Researcher: The target is bacterial large ribosomal subunit protein uL23: MDPYTIVKYPLITEKSTLLGADNQYVFEVDTKANKVEIAKAVSTIFKVDVDKVRTLNVKPEQRPFGSRARKRKARKKAIVTLKAGHKIDLAI

The starting nanobody is: QVQLQESGGGLVQPGGSLRLSCAASGTTAGFYLMGWYRQAPGKERELVASIFRSGYTKYAESVEGRFTISRDNVKNTLYLQMNSLKPEDTAMYYCRDNITKSWGQGTQVTVSS

Co-folded model of the target and the binder:
């Protein structure tokens, strides 16, 4: 898989900022990517060593009867822990 | 080594449109995060828009709704469609690869009657 399409974008929130102090980073990732593929992709993109990866599947929101809400696709988040001394600069 | 080359700048009247292009080449695989920045005389360089290889985009408030960033991942080309241009959009526009922190030479955009 193309590592640059596995790791879609970083999620920058108040919670993800706090995780950055613990060398943890949150990304939106391809729903079909596993932890091994995600670790390799992050290492390739950012030139860092990954310690571990945790994933979280985000279920599609269901908007029942009487709504024009668009169906949302299933999403996957990854919490990536880097080895000590490694950082990712997410500023643009 | 990354090379970035902007084109498409020029002189345009207020309300007009321009389309900027940035050809990216070099050893950086994938160009994960790219963006357009601008710098007006006497001001600091500021972000205009950015795009991830996945297609996810961000825009400065001052240009949202008027500018559209896009990319062609096959050609490694970054685009900025600028509509409803205003005199305050006058600046040197720069393409950037955010991973390598590489800049292009810039292309001048001048919005004047």
């Amino acid at each position: 898989m193309d590592p640059y399409t596995i790791v879609k974008y970083p999620l920058i929130t108040e919670k993800s900022t706090l995780l950055g102090a613990d060398n943890q980073y949150v990304f939106e990732v391809d729903t079909k990517a596993n932890k091994v593929e995600i670790a390799k992709a992050v290492s390739t993109i950012f030139k860092v060593d990954v310690d571990k990866v945790r994933t979280l599947n985000v279920k599609p929101e269901q908007r029942p009867f009487g709504s024009r809400a668009r169906k949302r696709k299933a999403r996957k988040k990854a919490i990536v822990t880097l080895k000590a001394g490694h950082k990712i600069d997410l500023a643009i | 080594q990354v090379q970035l080359q902007e084109s498409g700048g020029g002189l345009v009247q207020p309300g007009g449109s321009l389309r900027l292009s940035c050809a990216a080449s070099g050893t950086t695989a994938g160009f994960y995060l790219m963006g357009w920045y601008r710098q007006a005389p006497g001001k600091e360089r500021e972000l205009v828009a950015s795009i991830f290889r996945s297609g996810y985009t961000k825009y400065a408030e001052s240009v949202e709704g008027r500018f559209t960033i896009s990319r062609d991942n096959v050609k490694n080309t970054l685009y900025l469609q600028m509509n409803s241009l205003k005199p305050e959009d006058t600046a040197m526009y720069y393409c950037r690869d955010n991973i390598t922190k590489s800049w292009g030479q810039g292309t001048q955009v001048t919005v004047s009657s």

Where do they meet?

Modeller: On a largely hydrophobic target surface, including helix residues Tyr4, Ile45 and Phe46, strand residues Lys8 to Pro10, and the loop from Asp89 to Ile92. Both chains are numbered sequentially, without an antibody scheme. All structures and outcomes here are computed predictions, untested by experiment.

Researcher: In the binder's CDR3, Asn98 grazes target Ala91 and Ile92. What does Asn98Asp do?

Modeller: It is predicted to be beneficial, and this mutant becomes the parent sequence. Asp98 has no steady partner, and binder Leu47 loses target Ile92, so the contacts don't explain the gain.

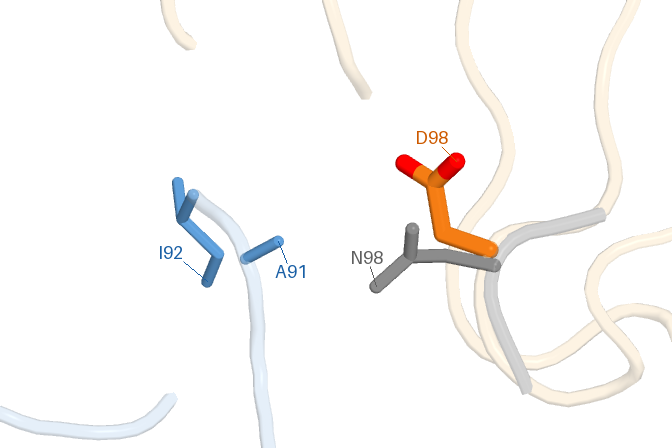
Asn98Asp near target Ala91 and Ile92, with the old side chain gray, the new one orange and target residues blue. These views use one predicted model apiece and draw its polar contacts as dashes; the text counts only contacts that most of the models share.

Researcher: CDR1's Tyr32 rests against target Tyr4, Val7, Ile45 and Phe46, and hydrogen-bonds to Val7's backbone. What about Tyr32Ile?

Modeller: Predicted binding is greatly reduced, and no reliable pose emerges. Isoleucine is hydrophobic, but probably lacks the reach and hydrogen-bond donor this spot needs.

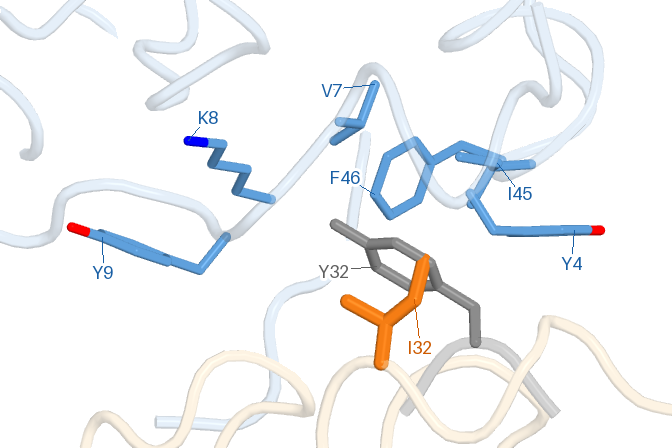
Tyr32Ile beside target Tyr4, Val7, Ile45 and Phe46.

Researcher: In CDR2, Phe52 touches target Tyr9 and Pro10, while Arg53 meets target Tyr4 and salt-bridges Asp2. And Phe52Trp+Arg53Tyr?

Modeller: The pair is predicted to be neutral, so the parent sequence stays. Trp52 additionally reaches target Phe46 and Leu90, while Tyr53 keeps only Tyr4. Gains and losses may cancel.

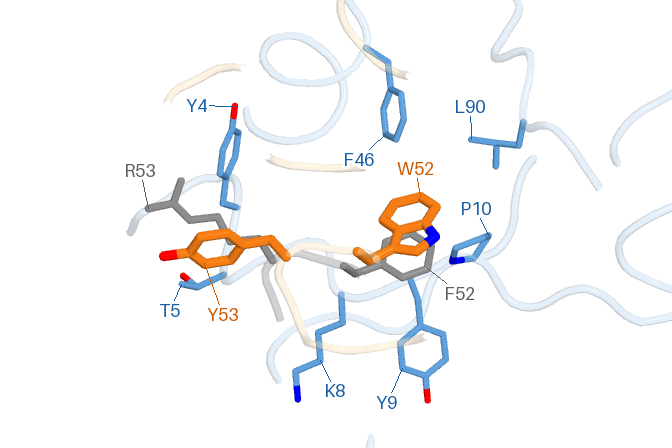
Phe52Trp+Arg53Tyr with target Tyr4, Tyr9, Pro10, Phe46 and Leu90.

Researcher: What if Tyr32Asn replaces the ring that bonds to target Val7?

Modeller: That is predicted to be very harmful. The binder has no dependable placement; asparagine can donate a hydrogen bond but is probably too short.

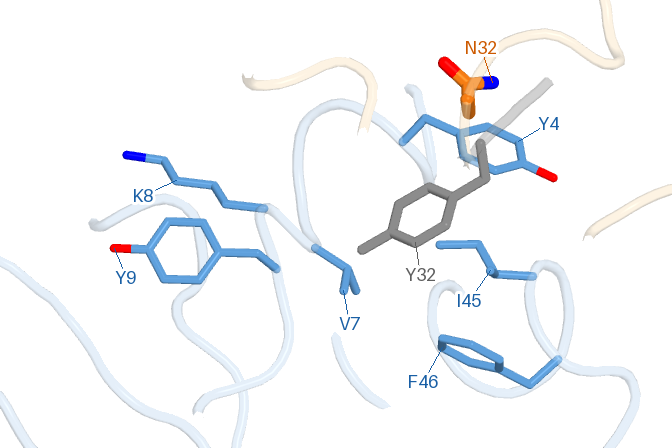
Tyr32Asn beside target Tyr4, Val7 and Phe46.

Researcher: And Phe52Trp+Arg53Ile, at the positions facing target Tyr9, Pro10, Asp2 and Tyr4?

Modeller: It is predicted to weaken binding sharply. Trp52 again spreads across the site, but Ile53 only brushes target Tyr4. Only position 53 differs from the neutral pair, suggesting that branched isoleucine covers that ring less well than tyrosine does.

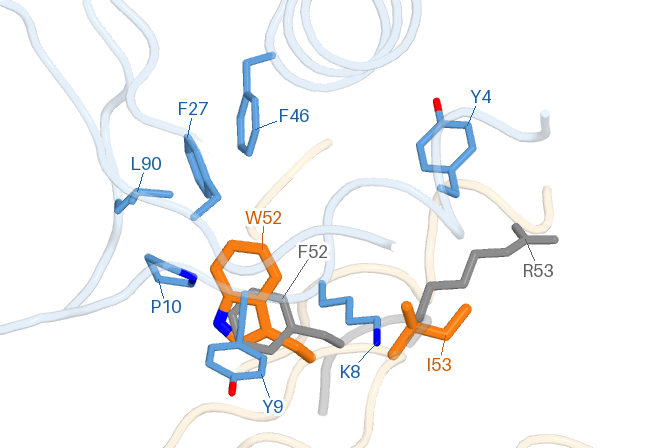
Phe52Trp+Arg53Ile with target Tyr4, Tyr9, Phe46 and Leu90.

Researcher: Arg53Leu+Ile99Val alters the partner of target Asp2 and Tyr4, plus a CDR3 contact with target Phe46. How does it fare?

Modeller: It is predicted to be severely damaging, leaving no trustworthy pose. Losing the salt bridge and shortening a hydrophobic side chain could both contribute.

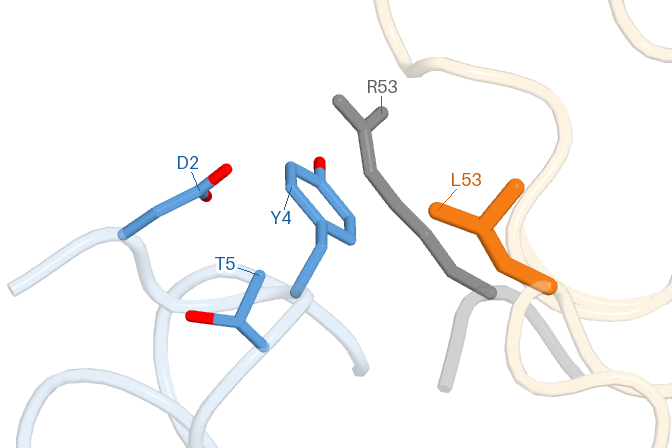
Arg53Leu near target Asp2, Tyr4 and Thr5.

Researcher: Binder Leu33 skims target Leu90, and Phe52 lies on target Tyr9 and Pro10. What of Leu33Gln+Phe52Tyr?

Modeller: Predicted binding is reduced. Gln33 hydrogen-bonds to target Ala91's backbone and Tyr52 keeps the ring's contacts, but binder Lys58 loses target Ile92. Burying extra polar groups may cost more than the bond returns.

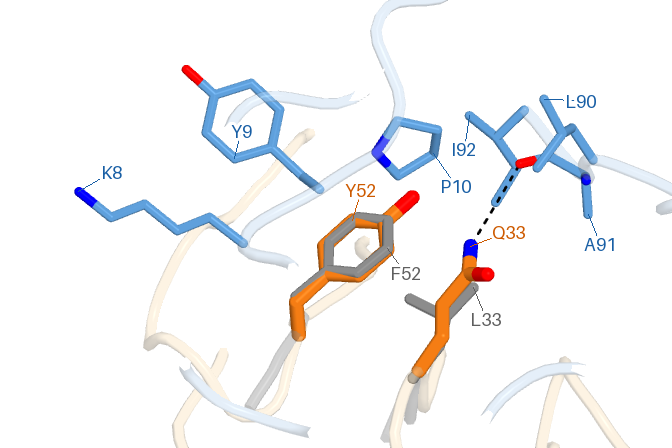
Leu33Gln+Phe52Tyr with target Tyr9, Pro10, Leu90 and Ala91.

Researcher: Phe52Trp+Asp98Asn enlarges the ring on target Tyr9 and Pro10 and reverts the partnerless Asp98. What happens?

Modeller: Predicted binding is improved, giving a new parent sequence. Trp52 adds target Phe46 and Leu90, Asn98 hydrogen-bonds to target Asp89, and binder Leu33 and Leu47 meet target Ala91, although Arg53 loses its salt bridge. Only Trp52 now differs from the start, so the overall gain belongs to it, probably because its larger ring joins strand, helix and loop.

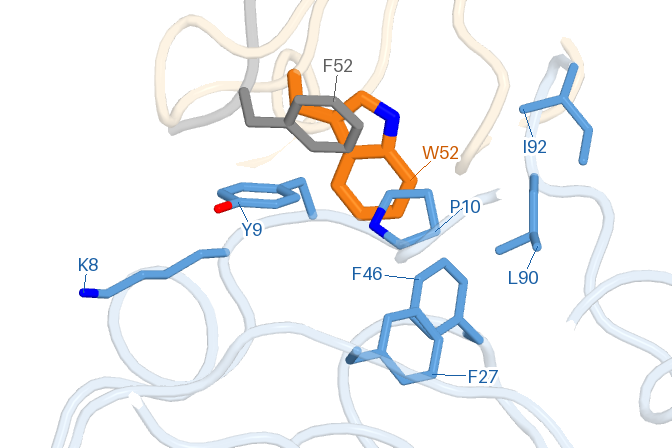
Phe52Trp among target Tyr9, Pro10, Phe46 and Leu90.

Researcher: Binder Ala29 now grazes target Tyr4, and Arg53 leans on it. What about Ala29Ser+Arg53Trp?

Modeller: This mutant is predicted to be deleterious. Ser29 makes a backbone hydrogen bond to target Tyr4 and Trp53 lies against that residue, but binder Asn98 loses its bond to target Asp89, which may outweigh them.

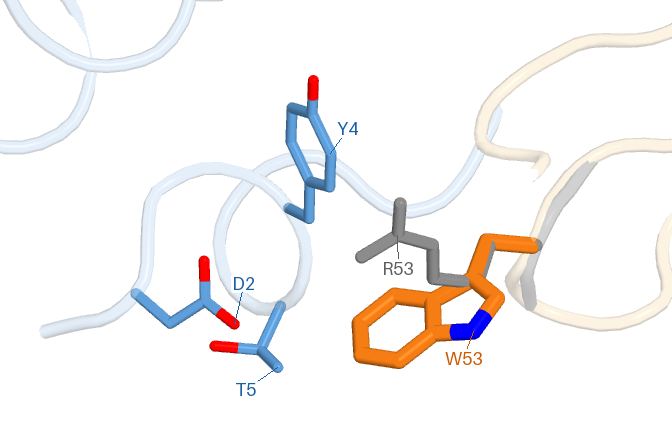
Arg53Trp near target Asp2, Tyr4 and Thr5.

Researcher: And Trp52Met, replacing the ring that spans target Tyr9, Pro10, Phe46 and Leu90?

Modeller: It is predicted to be highly damaging, with no convincing pose. A flexible hydrophobic chain apparently cannot stand in for a broad, rigid ring.

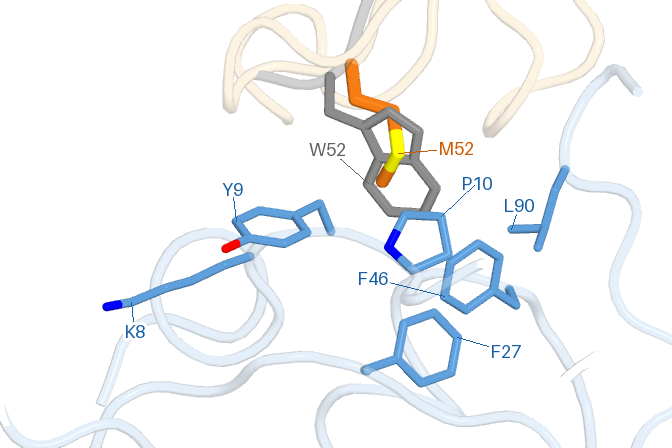
Trp52Met among target Tyr9, Pro10, Phe46 and Leu90.

Researcher: Binder Gly30 has no lasting contact, and Lys58 touches target Ile92. What does Gly30Lys+Lys58Arg do?

Modeller: It is predicted to strengthen binding and becomes the parent sequence. Lys30 in CDR1 lies against target Tyr4, while Arg58 in CDR2 reaches target Ile12 as well as Ile92. Long charged side chains can pack through their carbon stems, which may extend the interface here, though neither change is isolated.

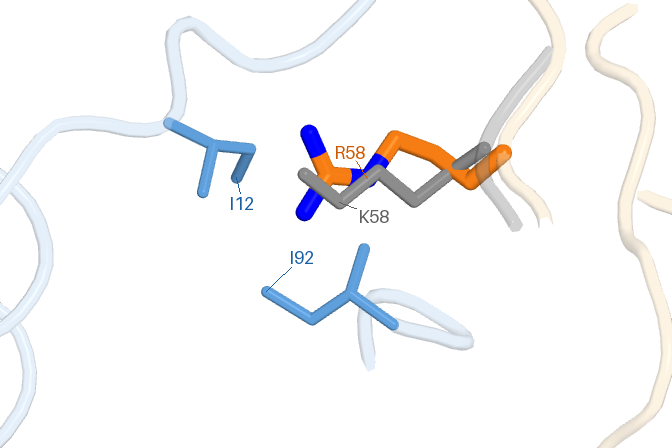
Lys58Arg beside target Ile12 and Ile92.

Researcher: Lys30 and Tyr32 share target Tyr4, with Tyr32 also meeting Ile45, Phe46 and Val7's backbone. How about Lys30Gly+Tyr32Gln?

Modeller: Together they are predicted to be harmful. Gln32 keeps the hydrogen bond and target Tyr4 and Ile45 but misses Phe46, while Gly30 hardly reaches Tyr4. Glutamine seems long enough to imitate part of tyrosine's role.

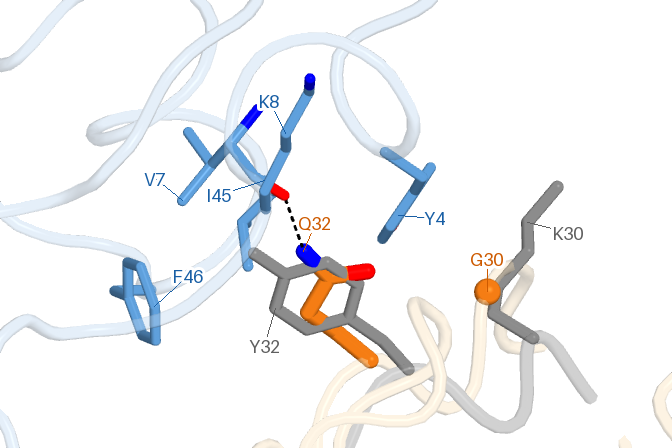
Lys30Gly+Tyr32Gln with target Tyr4, Val7, Ile45 and Phe46.

Researcher: Tyr32Arg+Leu33Phe changes that same tyrosine and its neighbour, which now sits on target Leu90 and Ala91. The result?

Modeller: Predicted binding is much reduced, and the pose is uncertain. A charge among hydrophobic residues, crowding at the target loop, or both could be responsible.

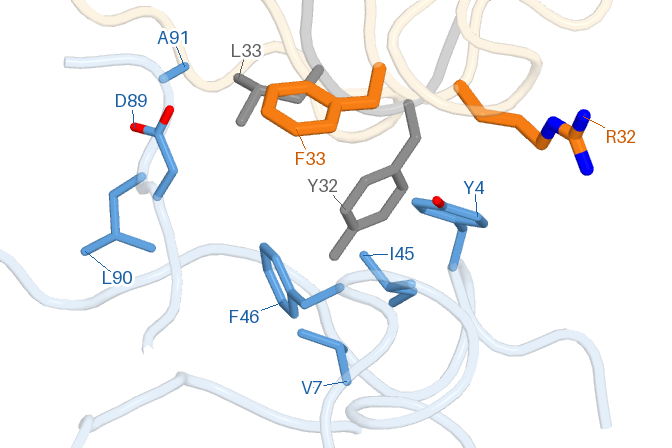
Tyr32Arg+Leu33Phe with target Tyr4, Phe46, Leu90 and Ala91.

Researcher: Lys30 rests on target Tyr4, while Arg53 now only brushes target Asp2 and Tyr4. What about Lys30Gly+Arg53Pro?

Modeller: It is predicted to be strongly deleterious. Neither new residue holds a contact, and binder Ser54 stops packing against target Lys8. Proline may distort CDR2, compounding the loss of the lysine.

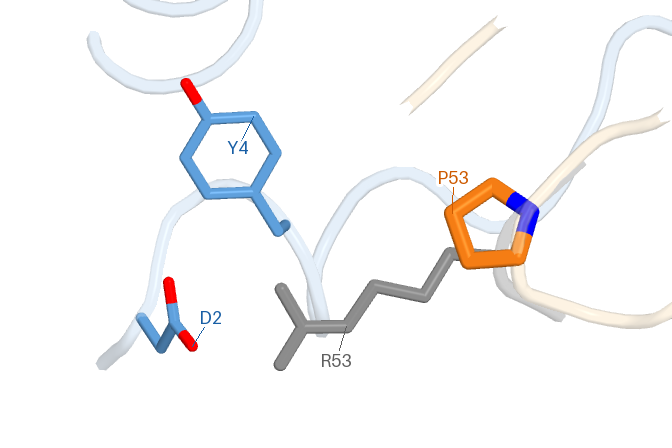
Arg53Pro near target Asp2 and Tyr4.

Researcher: Binder Ser50 hydrogen-bonds to target Ala91's backbone, and Arg96 salt-bridges target Asp89. And Ser50Arg+Arg96Val?

Modeller: That is predicted to weaken binding greatly. The pose shifts: Arg50 bonds to target Leu90's backbone, Val96 has no steady partner, and binder Leu33 and Leu47 leave target Ala91. Added bulk and the missing salt bridge plausibly unsettle the fit against this loop.

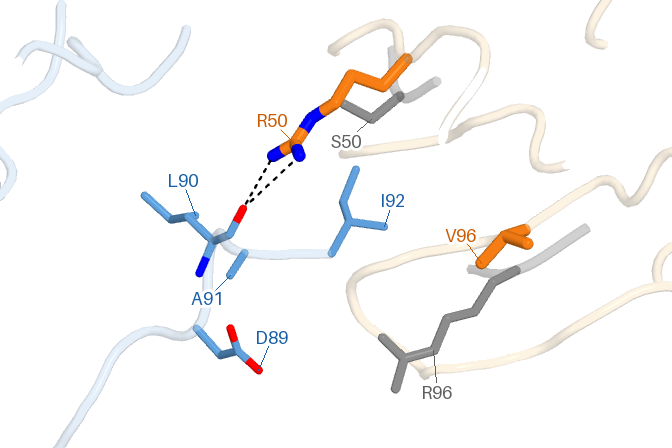
Ser50Arg+Arg96Val along target Asp89 to Ile92.

Researcher: What of Ser50Asn+Tyr56Asp, changing that serine at target Ala91 and a CDR2 ring on target Tyr9 and Pro10?

Modeller: It is predicted to be very damaging, and no credible pose remains. Aspartate probably leaves the target strand poorly covered, and asparagine may not fit the serine's space.

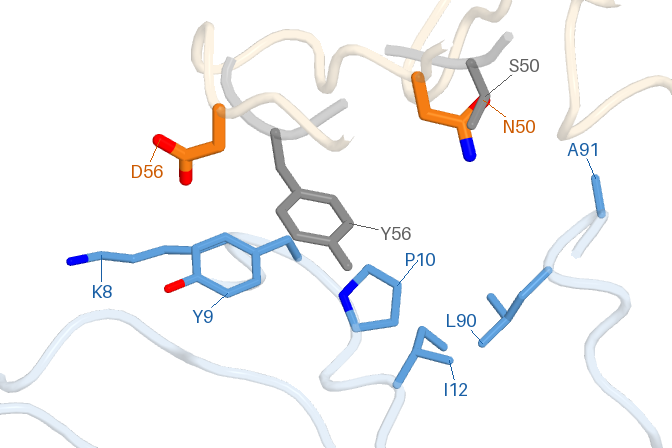
Ser50Asn+Tyr56Asp with target Tyr9, Pro10 and Ala91.

Researcher: Lys30 meets target Tyr4, and Trp52 spans target Tyr9, Pro10, Phe46 and Leu90. What does Lys30Gly+Trp52Phe do?

Modeller: Predicted binding is sharply reduced. Gly30 only skims target Tyr4, Phe52 keeps just Tyr9 and Pro10, and binder Leu33 and Leu47 lose contacts with the target loop. This fits tryptophan's proposed bridging role, though both changes may contribute.

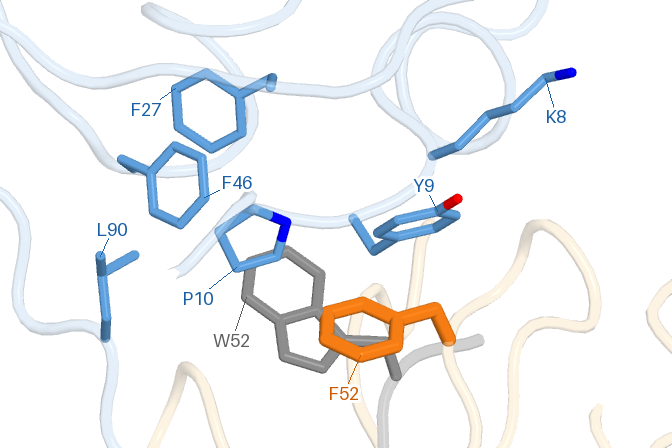
Trp52Phe among target Tyr9, Pro10, Phe46 and Leu90.

Researcher: Binder Tyr32 and Ser54 bond to the backbones of target Val7 and Lys8, respectively. And Tyr32Asp+Ser54Ile?

Modeller: The pair is predicted to be severely harmful, with no reliable placement. Neither new side chain can donate a hydrogen bond, and aspartate probably suits the hydrophobic surroundings poorly.

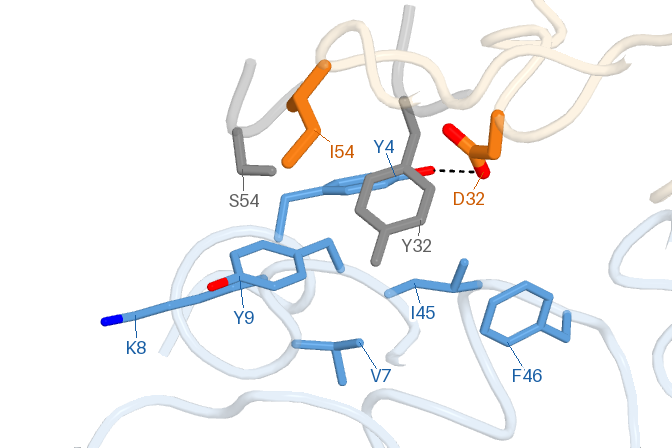
Tyr32Asp+Ser54Ile with target Tyr4, Val7, Lys8 and Phe46.

Researcher: Tyr32Ser keeps a hydroxyl where tyrosine meets target Tyr4, Val7, Ile45 and Phe46. How does it fare?

Modeller: It is predicted to be highly deleterious, leaving the pose unresolved. The hydroxyl likely needs the ring to position it and supply the packing.

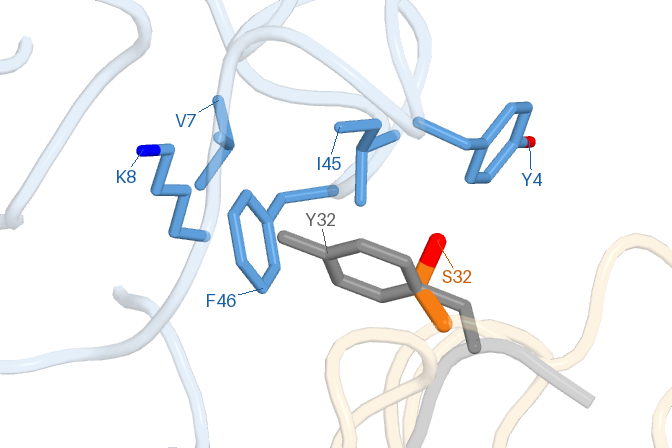
Tyr32Ser beside target Tyr4, Val7, Ile45 and Phe46.

Researcher: Which design is best overall?

Modeller: The one carrying Gly30Lys+Phe52Trp+Lys58Arg, with a confidently modelled interface and predicted binding greatly improved over the start: QVQLQESGGGLVQPGGSLRLSCAASGTTAKFYLMGWYRQAPGKERELVASIWRSGYTRYAESVEGRFTISRDNVKNTLYLQMNSLKPEDTAMYYCRDNITKSWGQGTQVTVSS

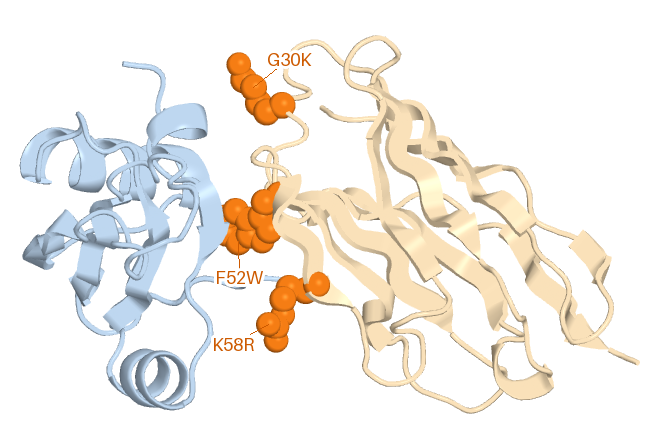
The final complex, with the target pale blue, the binder pale orange and side chains that differ from the start as orange spheres.

Researcher: What does this target want from a binder?

Modeller: The predictions favor two aromatic anchors. Tyr32 covers target Tyr4, Ile45 and Phe46 while bonding to Val7's backbone, and Trp52 links target Tyr9 and Pro10 to Phe46 and Leu90.

Evidence elsewhere comes mostly from paired changes and is less certain. It favors long Lys30 and Arg58 side chains at the edges, Arg53 near target Tyr4, hydrophobic packing from Leu33, Tyr56 and Ile99, small hydrogen-bonding serines at 50 and 54, and Arg96 opposite target Asp89. The predictions argue against short or charged residues at binder position 32, smaller side chains at 52, and isoleucine, leucine or proline at 53.